Interviewer: The target is UPF0122 protein Apau_0771, from Synergistaceae: MEPEKRLEERLRMGRLYDRYGALLTPKQREACDLVLLQDWSLAEAASALGVTRQGIHDLIQRSREHLEEAEAALGFLKERQKLHRALADLVGRHREELPEPFVRELFVLIEPEEGDSADV

The starting antibody Fv, numbered sequentially along each chain, is: VH: QVQLVESGPEMRKPGESLKISCKTSGYTFTHFSIAWVRQLPGKGLQWMGIIYPGDGETRYHPSVQGHVTMSTDSSLTTAYLQWSSLKASDTGIYYCARESKGSFPPIHFDSWGQGTLVTVSS VL: DIQLTQSPDSLAVSLGERATINCKSSQSLYRSYLDRNSLAWYQHKSGQPPKLLFFWASTRASGVSDRFSGSGSGTDFTLTIDNLQAEDVALYYCQHDNGDVINFGQGTKLEIK

Modelled complex:
């Protein structure tokens, strides 16, 4: 996998966790907090949670599966993307009527938090 | 309908000052950003910077930061590019460009001035 | 910072044939929150200002002939000119905006063979 695609997949996992993390078991959330949010190594997280390194890997993998299943069923990320595009298109149709400071402020509101964008 | 009309060709010596202009018409001046893009001899297009007339905010390419100043006059619907001290390496064609009509960031430019030839030689 | 590398630097194509110009970015230009690629194409003829051809990689700008097409995503983008005509002789540039710096590719010169 190319480095850009690997980074994009990690960013996606973080967004799914922010949205659907409440659907995970407490142990899965603990593992995701350490590894995804705090960027701990699998070995560090395993030591902290009292499990093996493979155990952390399995927790993260199962968490990913659950988060993707939730996205497939609920579509929040897809619907948010669709809404943002519709809003950008609406702004574009009325662009001449809108001051550029307003458009820049609106863009800031819909630009993703760090970890959602492919670049900056 | 949208027009960007730049000031005429300029000839200068190194160390002299210069201010060139980009007169706009056919749209609300404070609603769109203006970029300056240059083409030096034998080179491609190079973005120099962008100014937002609505609040006066500016962004410069690092290679020209501190060497040029962008400004606007909203009453004249005019953008300016200014050097306090020209170098021979500033010789080139300078375009102003307006942010696209249907744009939302990231931006691109659909209206351009005709270009101002600036020649700096001893 | 995102670099744009165009290929070829120069291209000669017979009238009526197809010209293909590539632009490769050092990082993905896909904006997931908008489902768009932040890439534009320009035509720059001698003695004239640049003319916008495409934005968001494949969206045709007003007044651009159907003979032109833009395609690609992520890091690899293509401008295609079908049925090449003498009026298409120009320099062609790709461009991105990363929110901080705007960059152009180095340009591709298109000539009639």
């Amino acid at each position: 996998m190319e480095p850009e695609k690997r980074l994009e997949e990690r960013l996606r996992m973080g967004r799914l966790y922010d949205r659907y993390g409440a659907l995970l078991t407490p142990k899965q959330r603990e593992a995701c907090d350490l590894v995804l949010l705090q960027d701990w190594s699998l070995a560090e997280a395993a030591s902290a949670l009292g499990v093996t390194r493979q155990g952390i890997h399995d927790l993260i993998q199962r968490s990913r599966e659950h988060l993707e299943e939730a996205e497939a069923a609920l579509g929040f990320l897809k619907e948010r993307q669709k809404l943002h595009r519709a809003l950008a298109d609406l702004v574009g149709r009325h662009r001449e009527e809108l001051p550029e400071p307003f458009v820049r402020e609106l863009f800031v509101l819909i630009e993703p938090e760090e970890g959602d964008s492919a670049d900056v | 309908q949208v027009q960007l009309v730049e000031s005429g060709p300029e000839m200068r010596k190194p160390g002299e000052s210069l201010k060139i202009s980009c007169k706009t018409s056919g749209y609300t001046f404070t609603h769109f950003s203006i970029a300056w893009v240059r083409q030096l001899p034998g080179k491609g297009l190079q973005w120099m910077g962008i100014i937002y007339p609505g609040d006066g905010e500016t962004r410069y390419h690092p290679s020209v930061q501190g060497h040029v100043t962008m400004s606007t006059d909203s009453s004249l619907t005019t953008a300016y590019l200014q050097w306090s001290s020209l170098k021979a390496s500033d010789t080139g064609i300078y375009y102003c460009a307006r942010e696209s009509k249907g744009s939302f960031p990231p931006i691109h430019f659909d209206s351009w001035g005709q270009g101002t030839l600036v020649t700096v030689s001893s | 910072d995102i670099q744009l590398t165009q290929s070829p630097d120069s291209l000669a194509v017979s009238l009526g044939e197809r010209a293909t110009i590539n632009c490769k970015s050092s990082q993905s230009l896909y904006r997931s929150y908008l489902d768009r690629n932040s890439l534009a194409w320009y035509q720059h003829k001698s003695g004239q200002p640049p003319k916008l051809l495409f934005f968001w990689a494949s969206t045709r700008a007003s007044g651009v002939s159907d003979r032109f097409s833009g395609s690609g995503s992520g890091t690899d983008f293509t401008l295609t000119i079908d049925n090449l005509q003498a009026e298409d002789v120009a320099l062609y540039y790709c461009q991105h905006d990363n929110g901080d710096v705007i960059n152009f590719g180095q340009g591709t010169k298109l000539e009639i063979k």

Designer: None of these binders has been made or tested, so every structure and outcome is a prediction.

Interviewer: What happens to binding if we go with heavy G102Y and light L34F?

Designer: It's predicted to improve, making this the running best. In CDR-H3, heavy G102 only grazes target G92, while tyrosine rests against it. In CDR-L1, light F34 keeps leucine's contact with target H84, adds F107, I110 and E111, and makes a backbone hydrogen bond to R85. Both rings plausibly fill spare room, but their contributions can't be separated.

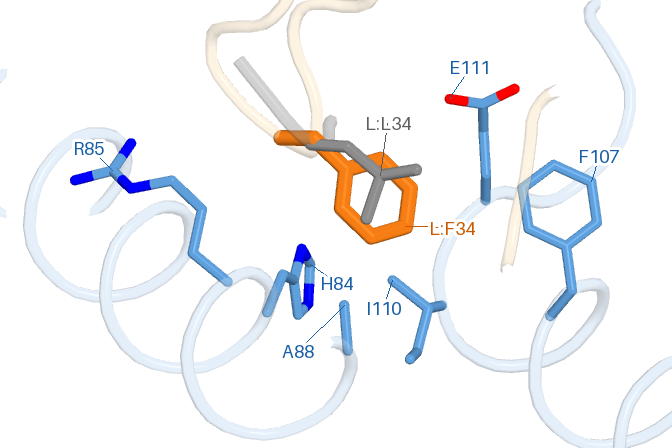
Light L34F beside target H84, R85, A88, F107, I110 and E111, with the old side chain gray, the new one orange and target residues blue. Each close-up shows one of several predicted models, with close polar atoms joined by dashes; only those that persist from model to model count as bonds in the text.

Interviewer: What's the verdict on light S32Q with light F34I?

Designer: Neutral. Predicted binding is about the same, so neither is kept. Glutamine preserves the backbone hydrogen bond to target Q81 and reaches R15. Isoleucine stays against target R85 but gives up H84, F107, I110 and E111. A gain may be offsetting a loss.

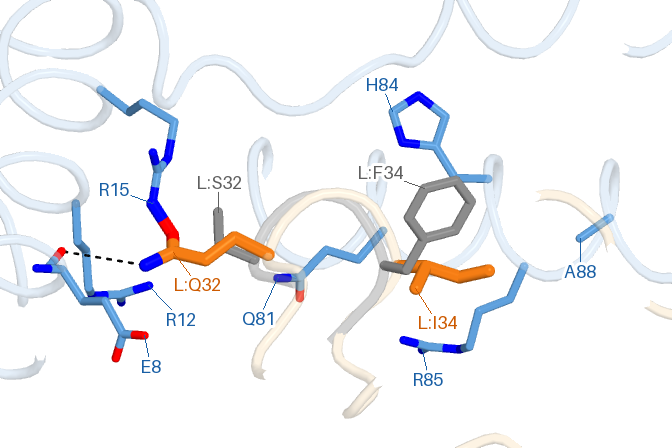
Light S32Q and F34I near target R15, Q81, H84 and R85, with the old binder laid onto the new pose.

Interviewer: Does the light S32Y variant retain less affinity for the target than the running best?

Designer: No, it's predicted to hold more, and it becomes the running best. Like serine, tyrosine hydrogen-bonds to target Q81 through its backbone, but it also lies against R15. An aromatic face suits arginine's flat, charged end, which may explain the gain.

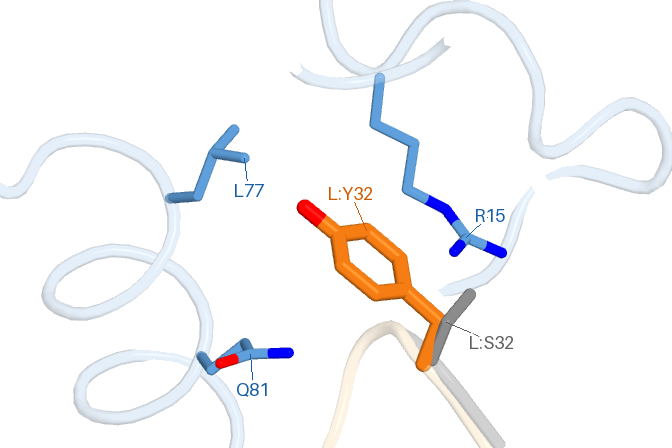
Light S32Y near target R15, L77 and Q81, with the old binder laid onto the new pose.

Interviewer: What happens if we go with heavy Y52R and heavy F104R?

Designer: Modelled binding improves, and both carry forward. In CDR-H2, heavy R52 keeps tyrosine's contacts with target E100 and R104 and adds a salt bridge to E100. That may outweigh sitting near the target's positive R104, which loses its salt bridge to heavy D55. In CDR-H3, heavy R104 keeps target V103 and F107 but loses phenylalanine's contacts with A88, V91, L106 and I110. Nearby, heavy S100 gains a backbone hydrogen bond to target R95, and heavy K101 reaches R93. The credit belongs to the pair.

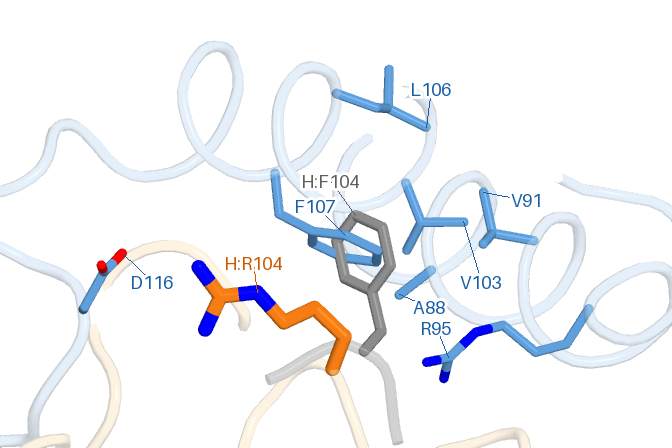
Heavy F104R among target A88, V91, V103, L106 and F107.

Interviewer: What's the verdict on heavy R52K with light L29I?

Designer: Strongly unfavourable. Predicted binding is far weaker, so both are dropped. No reliable pose emerges to show new contacts. Lysine keeps the charge but may not reproduce arginine's fit against target E100. Light L29 has no consistent target contact, yet a branched isoleucine could disturb its loop. Either could be responsible.

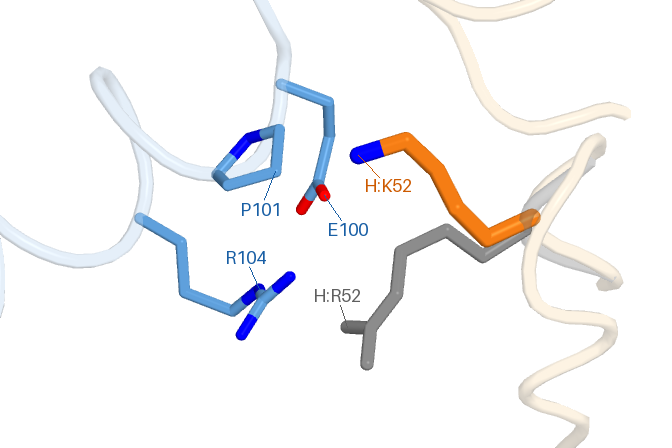
Heavy R52K near target E100, P101 and R104, with the variant laid onto the earlier design's pose.

Interviewer: Does the heavy S100G variant retain less affinity than the running best?

Designer: No, it's expected to retain about the same, and serine stays. The hydrogen bond to target R95 comes from this residue's backbone, so glycine makes it too. The side chain seems to matter little.

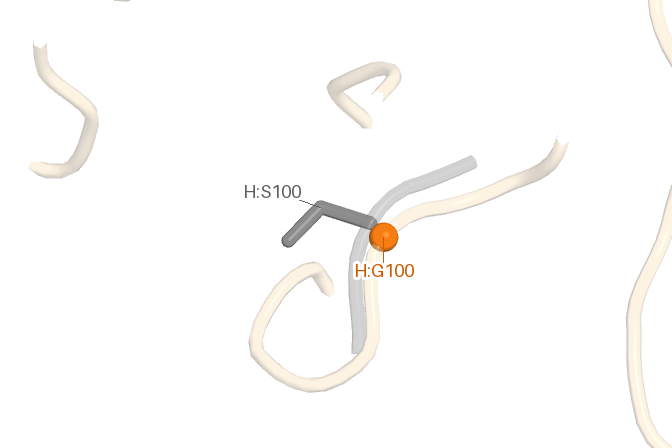
Heavy S100G, with no target residue close enough to be drawn.

Interviewer: What happens if we go with heavy R104Y and light R31V?

Designer: Nothing really; predicted binding is roughly unchanged, and the running best stands. Tyrosine keeps target F107 and trades V103 for A88. Valine loses light R31's salt bridge and only brushes target E111, so that bridge looks dispensable, at least in this pairing.

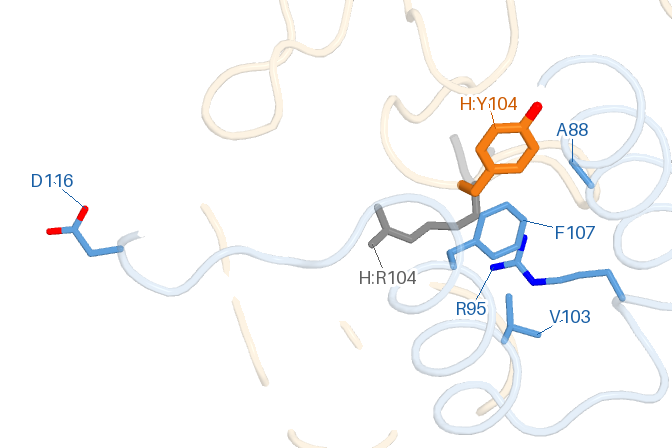
Heavy R104Y near target A88, R95, V103 and F107.

Interviewer: What's the verdict on heavy G54S with light Y33F?

Designer: Neutral, with much the same computed binding, so neither is adopted. Heavy G54 has no stable contact, whereas serine hydrogen-bonds to target E100, and heavy D55 regains its salt bridge to target R104. Light F33 holds target H84 and E111 as tyrosine does, but loses P112. The added polar contacts bring no clear net benefit.

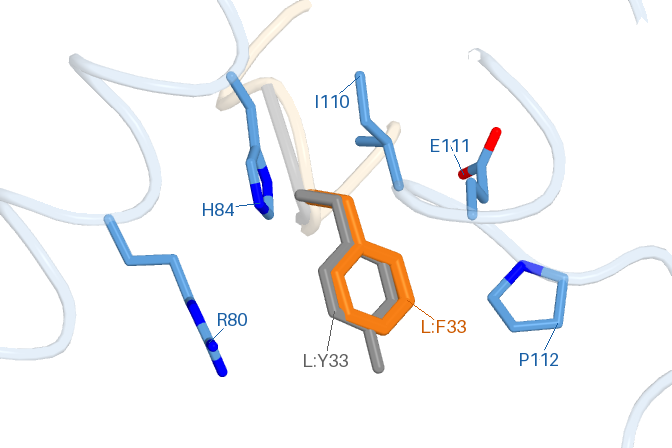
Light Y33F near target R80, H84, E111 and P112.

Interviewer: Does the light Y30I variant retain less affinity than the running best?

Designer: Yes, far less in the prediction, and it's discarded. Light Y30 hydrogen-bonds to target Q81, which isoleucine's side chain cannot do. The variant has no dependable pose, so I can only infer that the bond, the ring's shape or both help seat CDR-L1.

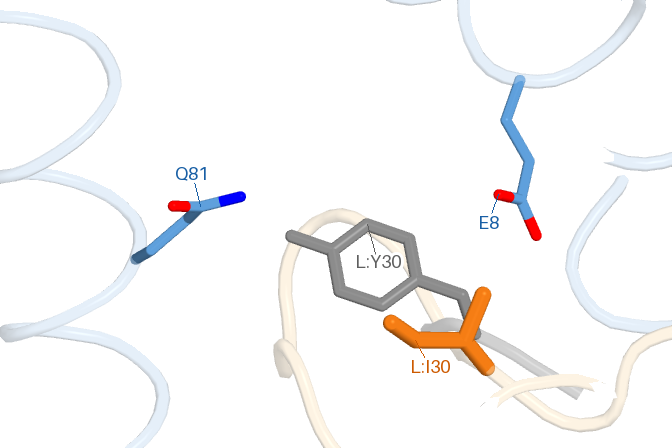
Light Y30I beside target E8 and Q81.

Interviewer: What happens if we combine heavy R104Y and light Y33F?

Designer: Predicted binding hardly moves, so the running best stays. Heavy Y104 again swaps target V103 for A88. Light F33 keeps the backbone hydrogen bond to target H84 and the contacts with H84, E111 and, this time, P112. Both variants carrying it suggest that the hydroxyl at light 33 is optional.

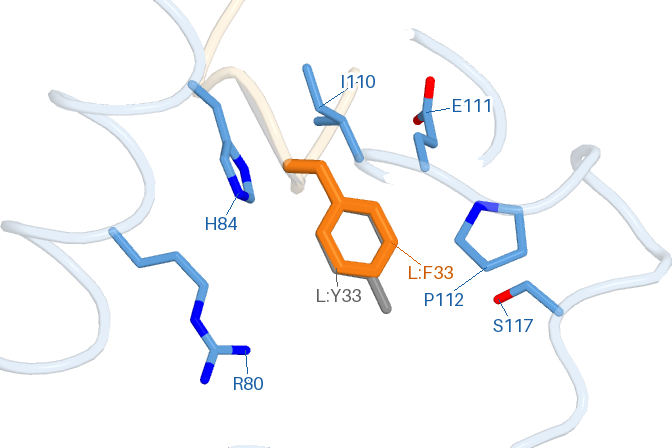
Light Y33F near target H84, I110, E111 and P112.

Interviewer: What's the verdict on heavy R104Y alone?

Designer: Neutral. Modelled binding is about level, and arginine stays. Tyrosine sits against target A88 and F107, where arginine meets V103 and F107. Heavy S103 takes up a backbone hydrogen bond to target R95 as heavy H31 loses one, and heavy P105 leaves F107. Positive charge doesn't appear necessary at heavy 104.

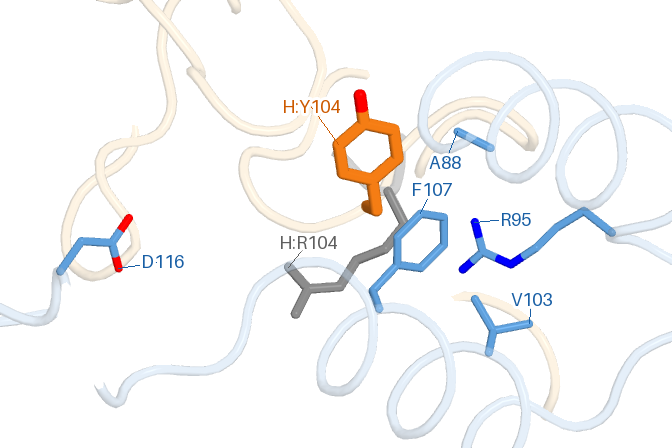
Heavy R104Y beside target A88, V103 and F107.

Interviewer: Does the light D35S variant retain less affinity than the running best?

Designer: Yes, it's predicted to retain much less, with no trustworthy pose, so aspartate stays. Light D35 rests against target Q81 and forms a salt bridge with R85. Neutral serine can't supply that bridge. The negative charge may matter especially because light R36 also lies near target R85, and the two arginines would repel.

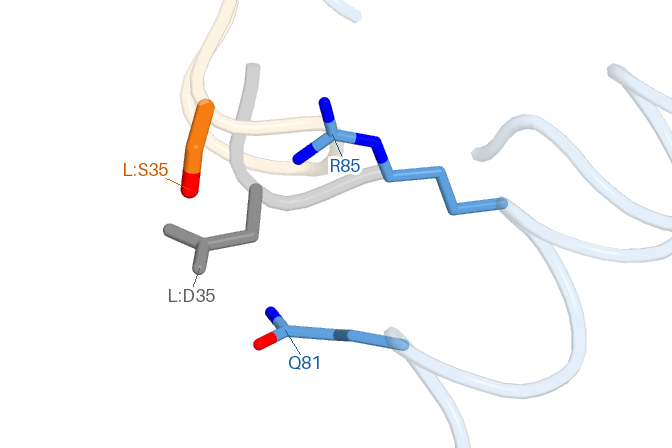
Light D35S beside target Q81 and R85.

Interviewer: What happens if we go with heavy F32I and heavy Y102R?

Designer: Predicted binding gets far weaker, and both are rejected. Heavy F32, in CDR-H1, lies against target R95 and E96, and heavy Y102 covers G92. The new contacts are unknown because the pose is uncertain. Losing either ring could spoil the fit, and arginine might be repelled by target R93 and R95, but I can't assign the blame.

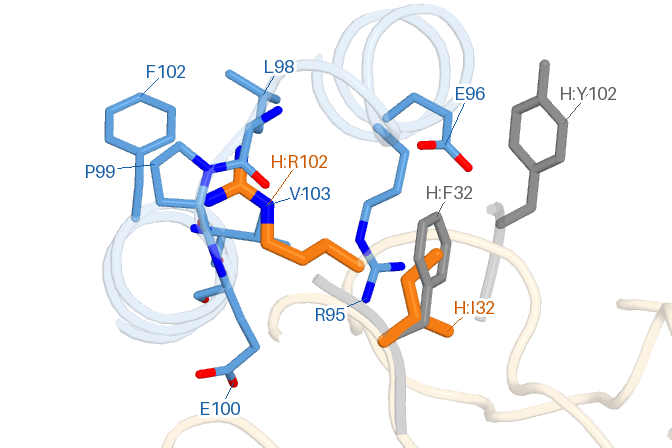
Heavy F32I and Y102R near target R95, E96 and L98, with the variant laid onto the earlier design's pose.

Interviewer: What's the verdict on heavy R104F with light Y32S?

Designer: Strongly unfavourable, with far weaker computed binding, so neither reversion is kept. Serine retains the backbone hydrogen bond to target Q81 but loses tyrosine's packing against R15 and Q81 and a hydrogen bond it now makes to R80. Phenylalanine recovers target A88, L106 and I110, while heavy S100 loses R95 and heavy K101 loses R93. The earlier gain from light S32Y suggests its removal contributes, though heavy R104F may too.

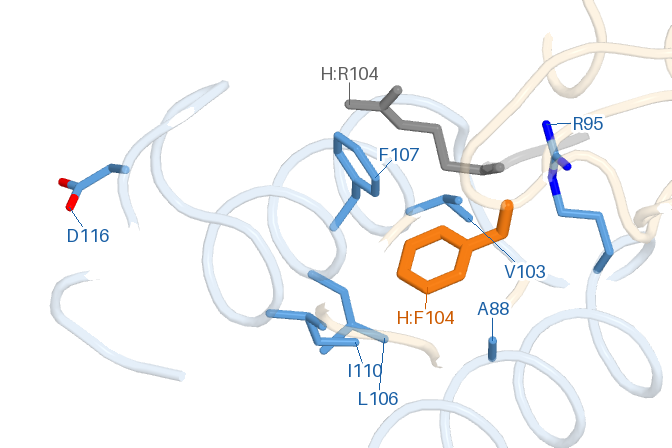
Heavy R104F among target A88, V103, L106, F107 and I110.

Interviewer: Which design is best overall?

Designer: The one carrying heavy Y52R, G102Y and F104R with light S32Y and L34F. It has a confidently modelled interface and is predicted to bind far better than the start: VH: QVQLVESGPEMRKPGESLKISCKTSGYTFTHFSIAWVRQLPGKGLQWMGIIRPGDGETRYHPSVQGHVTMSTDSSLTTAYLQWSSLKASDTGIYYCARESKYSRPPIHFDSWGQGTLVTVSS VL: DIQLTQSPDSLAVSLGERATINCKSSQSLYRYYFDRNSLAWYQHKSGQPPKLLFFWASTRASGVSDRFSGSGSGTDFTLTIDNLQAEDVALYYCQHDNGDVINFGQGTKLEIK

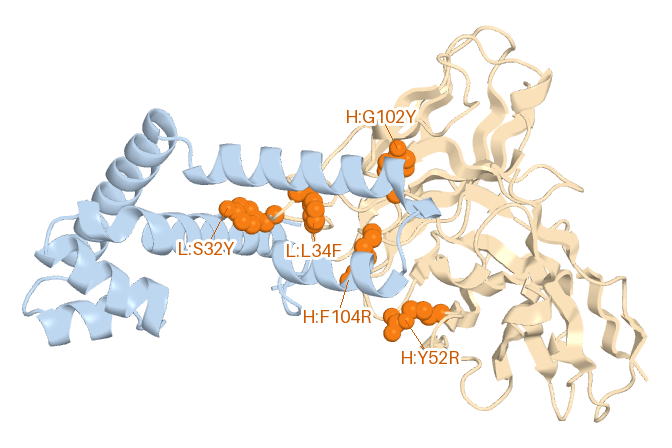
The whole final complex, with the target pale blue, the binder pale orange and side chains that differ from the start as orange spheres.

Interviewer: What does this target want from a binder?

Designer: The predictions favor a CDR-L1 fitted to the helix bearing target Q81, H84 and R85. Single mutations give the clearest evidence: tyrosine at light 30 for target Q81, tyrosine at light 32 for R15 and R80, and aspartate at light 35 for R85.

Paired mutations more tentatively favor phenylalanine at light 34 against target H84, F107 and I110, arginine at heavy 52 facing E100, and aromatic rings at heavy 32 and 102 along the stretch from G92 to E96. There is some freedom elsewhere: heavy 104 accepts arginine or tyrosine against target F107, heavy 100 accepts serine or glycine, and light 33 accepts tyrosine or phenylalanine.

Avoid isoleucine at light 30, serine at light 32 and losing the acid at light 35. Be wary of the pairings heavy R52K with light L29I and heavy F32I with Y102R, and don't assume that extra contacts alone mean stronger predicted binding.